A protein surface built mostly from strands poses a chemical problem: it mixes oily side chains with charged groups and backbone atoms that are already content in water. A binder must make up for whatever water it displaces. Here the surface belongs to a PepSY domain-containing protein from Lactobacillaceae, and its partner is a 75-residue helical minibinder. Every structure, and every gain, loss or tie, is computed rather than measured.

The target sequence, possibly a single domain of the protein: MDNVAQQEVTQREMMKIIGLFRKNGFRGEYETFDRGEVQDEYMVVLTDEKSGVKGLFKVDLGTGSIEFQHVVMD

The starting binder: MSERRRELERLAREFIEARKRGDSEAIERLLSEVARMPGEGADEFLELVAEYGDEKFREFALFILRARRIARRGR

Computed backbone of the complex, before any changes:
């Protein structure tokens, strides 16, 4: 696994992020997982199950926080 | 601010007219615009949409309210 070259979000990180969203009442499909600007920060696109609306969120696993950014329009 | 209040009032009028026309695309665009607005006025508008809107727009508004609320709760 080449963590240095790609800086891809790992499966472990994805599982933690998904758990955090579900804990906060979000249900749906996760479209993308990208790293944020600093350590422990992620940018995540979630499609809400009930509405089909895509939201972009900034997640900090260090603090356990989720911050809504905006709706993603296709 | 009174500029933002006027903008939200314009959006509310636009919502009502789009609803009368059955223009779902216009309503979705409007809700996406409101979702980016800071402040409690935007939340109040979204709460009204959640109360009086069709099932789809109700769920759209509720998702946005949940998303905006979590950011504040994370404080």
């Amino acid at each position: 696994m080449d963590n240095v070259a790609q800086q891809e979000v790992t499966q472990r990180e994805m599982m933690k992020i998904i758990g955090l969203f579900r804990k906060n009442g979000f249900r749906g499909e996760y479209e993308t997982f990208d790293r944020g600007e600093v350590q422990d920060e992620y940018m995540v696109v979630l499609t809400d199950e009930k509405s089909g609306v895509k939201g972009l969120f900034k997640v900090d696993l260090g603090t356990g926080s989720i911050e809504f950014q905006h709706v993603v329009m296709d | 601010m009174s500029e933002r209040r006027r903008e939200l009032e314009r959006l509310a009028r636009e919502f009502i007219e789009a609803r009368k026309r059955g223009d779902s695309e216009a309503i979705e665009r409007l809700l996406s615009e409101v979702a980016r607005m800071p402040g409690e006025g935007a939340d109040e508008f979204l709460e009204l949409v959640a109360e009086y809107g069709d099932e789809k727009f109700r769920e759209f508004a509720l998702f946005i309210l949940r998303a905006r609320r979590i950011a504040r709760r994370g404080r």

The binder meets the target with its second and fourth helices. Each round modifies the running best, and substitutions carry forward only when they improve on it. Residues belong to the binder unless identified as the target's.

Round 1 puts alanine in place of Ser32, which lies on helix 2 against target Val71 and Met73. The variant shows improved predicted binding and becomes the running best. Alanine keeps both contacts, and its methyl group probably suits these nonpolar neighbours better than a hydroxyl does.

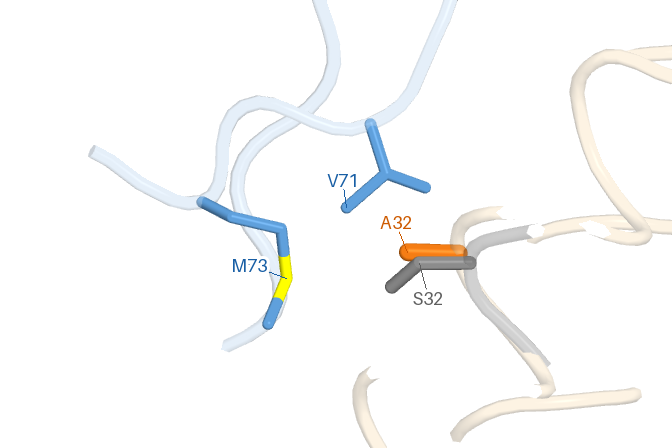
Alanine in place of Ser32 beside target Val71 and Met73, with the old side chain gray, the new one orange and target residues blue. Each close-up shows one of several predicted models, with close polar atoms joined by dashes; only those that persist from model to model count as bonds in the text.

Round 2 puts leucine in place of both Ala32, beside target Val71 and Met73, and Ile70, on helix 4 against target Phe26 and Ile66. The pair worsens predicted binding greatly. Leu32 keeps its partners, Leu70 trades target Ile66 for Asn24, and Ala35 and Arg36 lose target Phe68 and His70, respectively. Extra bulk at position 32 may lift helix 2 away, though either leucine could be responsible.

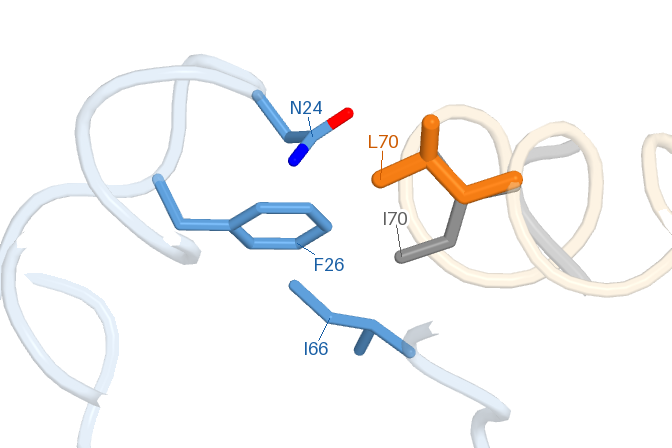
Leucine in place of Ile70, with target Asn24, Phe26 and Ile66.

Round 3 changes helix 4, with glutamine in place of Arg66, which rests on target Gly25 and Phe26, and serine in place of Ala71, which touches target Glu67. This binder is expected to grip better, and both substitutions carry forward. Gln66 hydrogen-bonds to the backbone of target Gly25, and Ser71 to that of target Phe68, although Ala67 loses target Phe26. The new bonds plausibly explain the gain, but their shares cannot be separated.

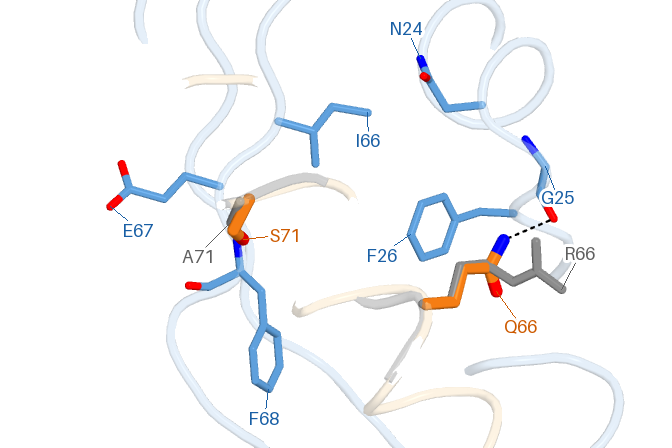
Glutamine in place of Arg66 and serine in place of Ala71, with target Gly25, Phe26, Glu67 and Phe68.

Round 4 puts lysine in place of both Arg29, which grazes target Met73, and Ala32, beside target Val71 and Met73. It adds phenylalanine in place of Glu59, on helix 4 against the target's loop residues Lys50 and Ser51. Predicted affinity declines from the running best. Lys29 has no lasting contact, the other two keep their partners, and Phe60 loses target Val71. A long, charged residue at the nonpolar site of position 32 is one possible cause.

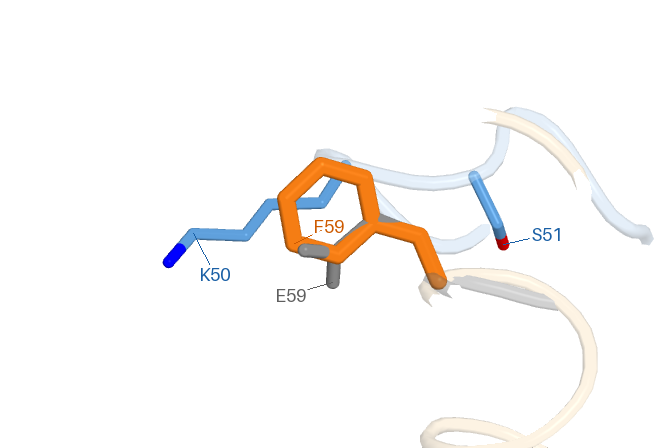
Phenylalanine in place of Glu59, with target Lys50 and Ser51.

Round 5 puts tyrosine in place of both Phe60, which touches target Val53 and Val71, and Phe63, which sits among target Phe26, Asp48, Val53, Gly55 and Phe57. Glutamine goes in place of Arg73, now only brushing target Asn24. The computed verdict is worse. Tyr60 loses target Val71, and Gln73 holds no contact. Yet Tyr63 hydrogen-bonds to the target backbone at Leu46 and Gly55, Gln66 does so at Asn24, and Ile64 gains target Phe68. These additions may not repay the cost of taking hydroxyls out of water.

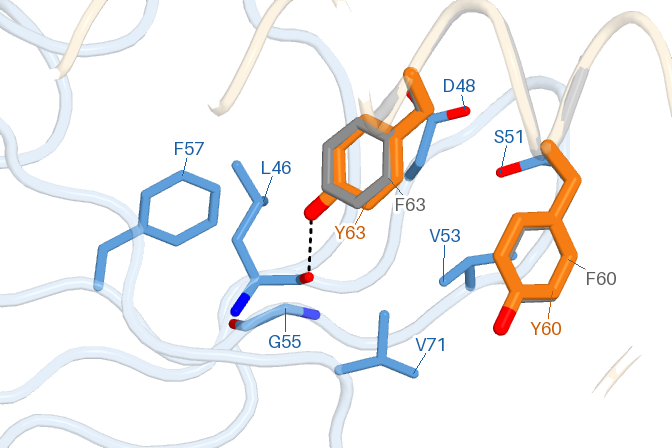
Tyrosines in place of Phe60 and Phe63, with target Leu46, Val53, Gly55, Phe57 and Val71.

Round 6 puts tyrosine in place of Arg29, near target Met73; methionine in place of Ala32, against target Val71 and Met73; and lysine in place of Phe63, in the patch around target Phe26 and Phe57. The variant shows sharply reduced predicted binding. No reliable bound arrangement emerges, so new contacts cannot be assigned. Exchanging a well-packed ring for a charge is the likeliest of the three causes.

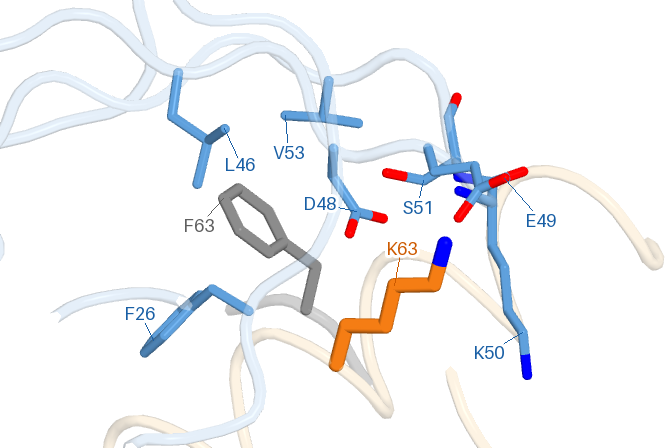
Lysine in place of Phe63, overlaid on the earlier pose, with target Phe26, Asp48 and Val53.

Round 7 puts aspartate in place of Phe63, in that same patch; lysine in place of Arg68, which skims target Phe68; and asparagine in place of Ser71, which touches target Glu67 and bonds to the neighbouring backbone. Together they worsen predicted binding severely, and the binder's placement becomes uncertain. A carboxylate probably fits poorly among oily groups and beside target Asp48, though the other substitutions may contribute.

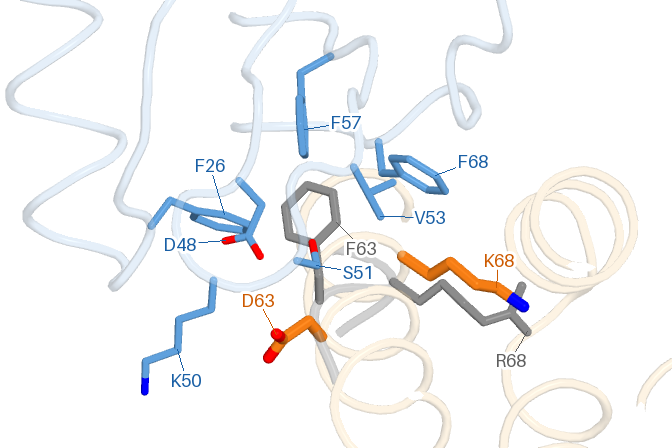
Aspartate in place of Phe63 and lysine in place of Arg68, overlaid on the earlier pose, with target Phe26, Asp48, Phe57 and Phe68.

Round 8 puts tyrosine in place of both Leu48, on helix 3 without a regular target partner, and Glu59, against target Lys50 and Ser51. The modelled grip is about the same, so neither is kept. Tyr48 stays out of the interface and Tyr59 touches the same loop, where a ring apparently adds little.

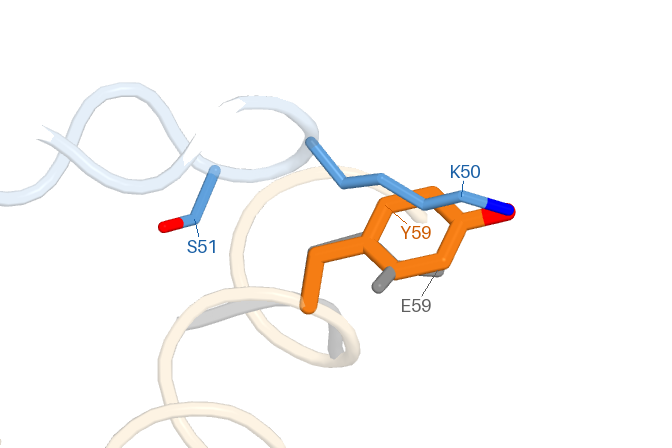
Tyrosine in place of Glu59, with target Lys50 and Ser51.

Round 9 puts arginine in place of Glu28, a helix 2 residue just within reach of target Met73. Predicted affinity stays about level with the running best. Arginine brushes target Ser51, Val53 and Met73, contacts presumably too glancing for even a charge reversal to matter.

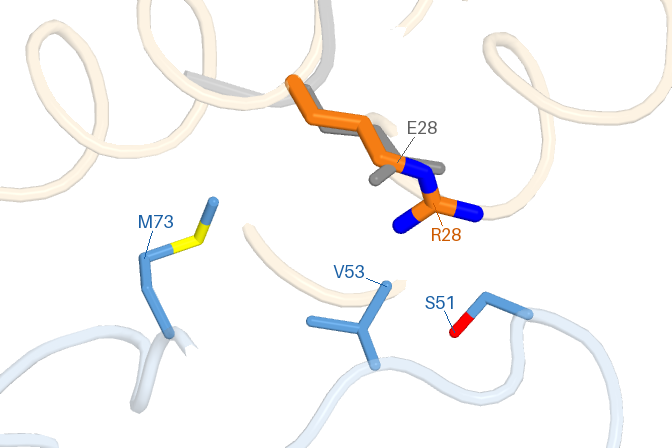
Arginine in place of Glu28, with target Ser51, Val53 and Met73.

Round 10 puts glutamine in place of Arg29 and phenylalanine in place of Arg68; the arginines lightly touch target Met73 and Phe68, respectively. The computed verdict is far worse. Gln29 finds no stable partner, while the new ring settles on target Phe68. Ala32 and Ala35 lose their contacts, as Ser24 reaches target Met73 and Glu28 engages target His70 and Val71. The ring may compete with Ala35 for space and push helix 2 out of position.

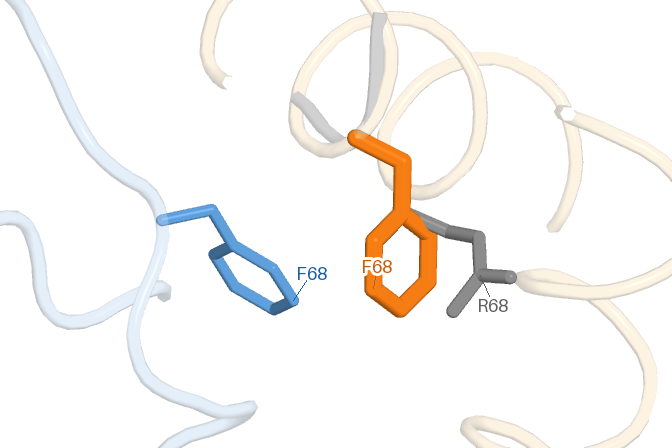
Phenylalanine in place of Arg68, with target Phe68.

Round 11 puts asparagine in place of Phe63, the ring among target Phe26, Val53, Phe57 and their neighbours. The variant shows greatly reduced predicted binding and no dependable docking. This substitution isolates position 63: a small polar amide evidently cannot replace the ring's broad nonpolar surface.

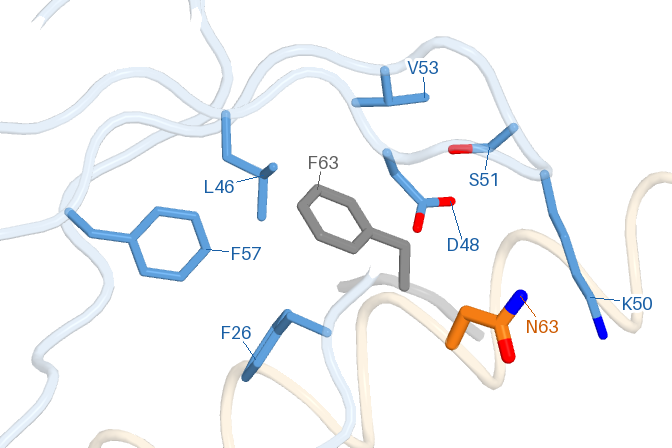
Asparagine in place of Phe63, overlaid on the earlier pose, with target Phe26, Asp48, Val53 and Phe57.

Round 12 puts glutamate in place of Ile64, on helix 4 against target Val71. This worsens predicted binding drastically, leaving no trustworthy complex. Although isoleucine's contact looks modest, a charge here would probably lose its water without gaining a compensating partner.

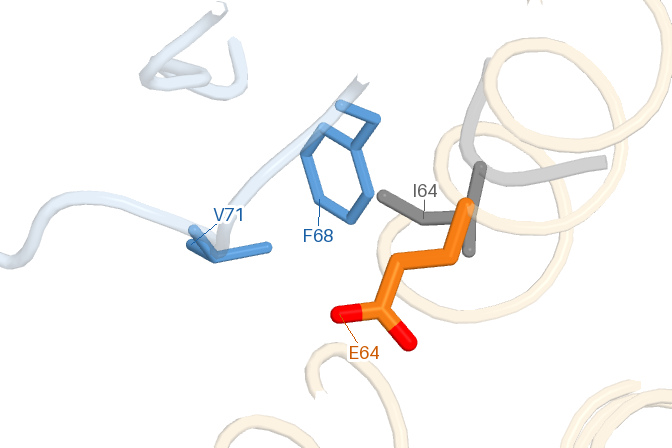
Glutamate in place of Ile64, with target Phe68 and Val71.

Round 13 puts arginine in place of Ala67, whose methyl group nestles against target Phe57 and Phe68. This binder is expected to grip far worse and cannot be placed reliably. The space beside those rings likely accommodates neither arginine's length nor its charge.

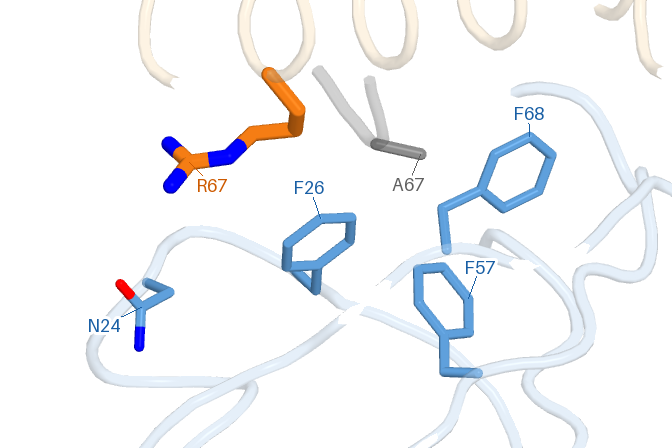
Arginine in place of Ala67, overlaid on the earlier pose, with target Phe26, Phe57 and Phe68.

Round 14 puts leucine in place of both Arg36, against target His70, and Glu59, against target Lys50 and Ser51. Serine goes in place of Gly74, which has no lasting contact. Predicted affinity improves on the running best, and all three carry forward. The leucines retain the old partners, while Ser74 touches target Ser65 and hydrogen-bonds to the backbone of target Ile66. The gain could come from anchoring the end of helix 4, from more nonpolar packing, or from both.

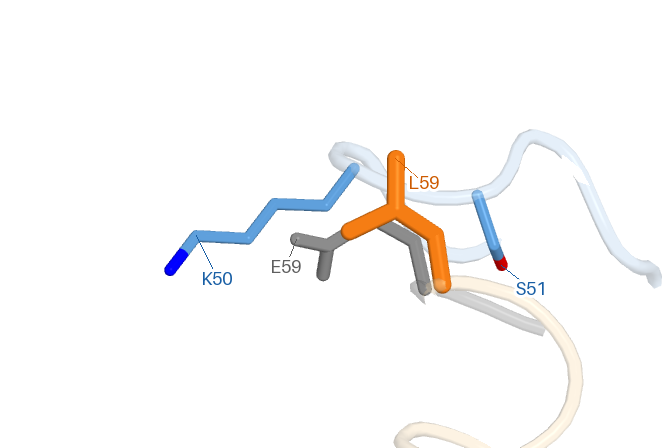
Leucine in place of Glu59, with target Lys50 and Ser51.

Round 15 puts tyrosine in place of Phe15, on helix 1, and alanine in place of Arg73, neither of which now holds a target contact. The computed verdict is no real difference, and neither is retained. The replacements also stay clear of the target, which probably explains the tie.

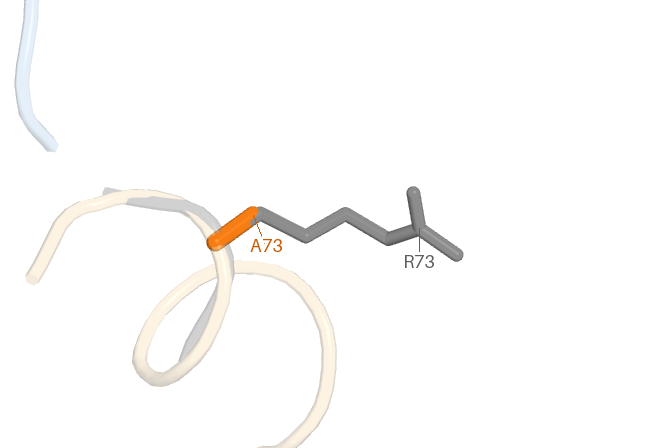
Alanine in place of Arg73, with no target residue near enough to draw.

Round 16 puts glutamine in place of Phe63, in the target's aromatic patch, and histidine in place of Gln66, which bonds to target Gly25 and touches target Phe26. The variant shows much weaker predicted binding, with no well-defined complex. Losing the ring could suffice, as in round 11, so histidine's effect remains unknown.

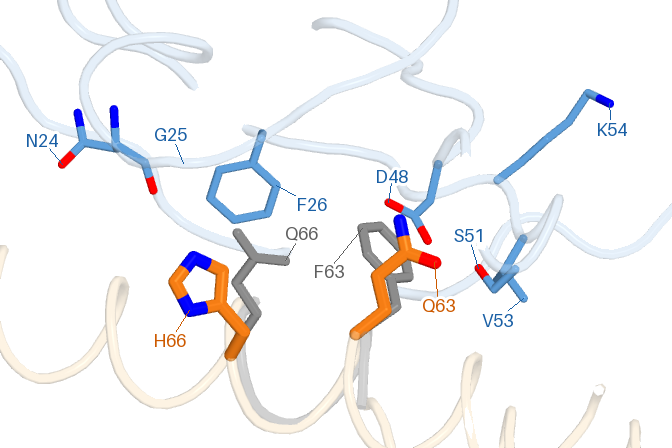
Glutamine in place of Phe63 and histidine in place of Gln66, overlaid on the earlier pose, with target Gly25, Phe26, Asp48 and Val53.

Round 17 puts threonine in place of Ile64, against target Val71, and alanine in place of Ser71, which bonds to the backbone of target Phe68. The pair worsens predicted binding greatly and leaves the docking unresolved. Alanine cannot make serine's side-chain bond, but the early designs dock with Ala71, so suspicion falls more on the smaller, more polar residue at position 64.

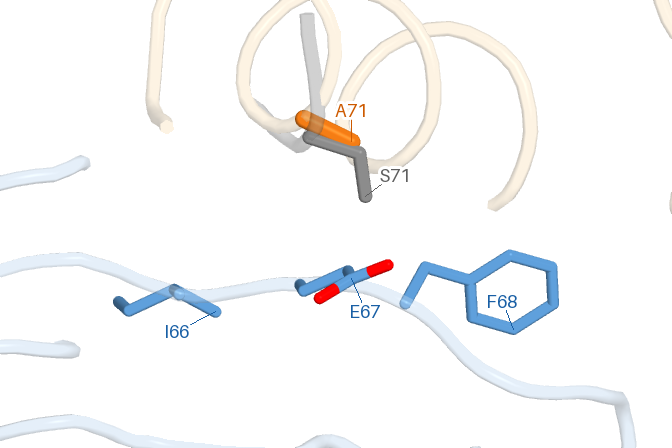
Alanine in place of Ser71, overlaid on the earlier pose, with target Ile66, Glu67 and Phe68.

Round 18 puts arginine in place of Lys20, outside the interface on helix 1; tyrosine in place of Leu59, against target Lys50 and Ser51; and methionine in place of Phe60, against target Val53 and Val71. The modelled grip is about the same, and the running best stands. Arg20 remains unengaged, Tyr59 keeps its partners, and Met60 retains only target Val53. Position 60's loss of target Val71 therefore seems insufficient to explain rounds 4 and 5.

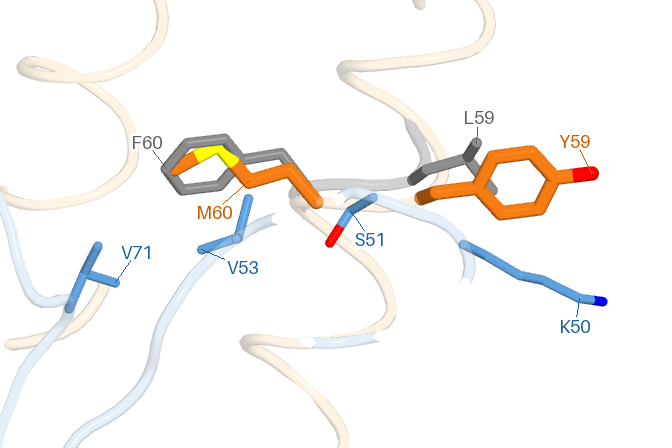
Tyrosine in place of Leu59 and methionine in place of Phe60, with target Lys50, Ser51, Val53 and Val71.

The overall best is the design from round 14, which carries Ala32, Leu36, Leu59, Gln66, Ser71 and Ser74. It is predicted to bind far better than the starting binder, through a confidently modelled interface.

Its sequence: MSERRRELERLAREFIEARKRGDSEAIERLLAEVALMPGEGADEFLELVAEYGDEKFRLFALFILQARRISRRSR

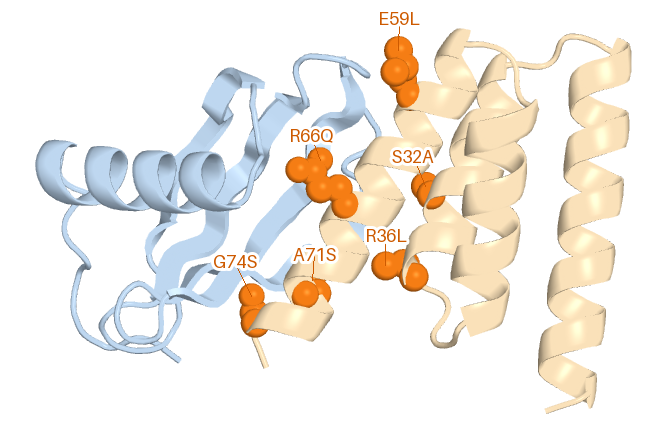
The whole final complex, with the target pale blue, the binder pale orange and side chains that differ from the start as orange spheres.

For this target, the predictions favor a nonpolar core on helix 4: phenylalanine at 63 among target Phe26, Val53 and Phe57, a hydrophobe such as isoleucine at 64, and a small residue such as alanine at 67. Ile70 extends this surface, while Ala32 and Ala35 let helix 2 lie close. Around the core they favor designs with neutral polar side chains that reach the target backbone, namely glutamine at 66 and serine at 71 and 74, though none is tested alone. Leucines at 36 and 59 belong to a favorable combination, and positions 28, 59, 60 and 73 allow some variety. The predictions argue against charged or polar groups at 63 and 64, a long charged side chain at 67 and, less certainly, added bulk at 32 or an aromatic ring at 68.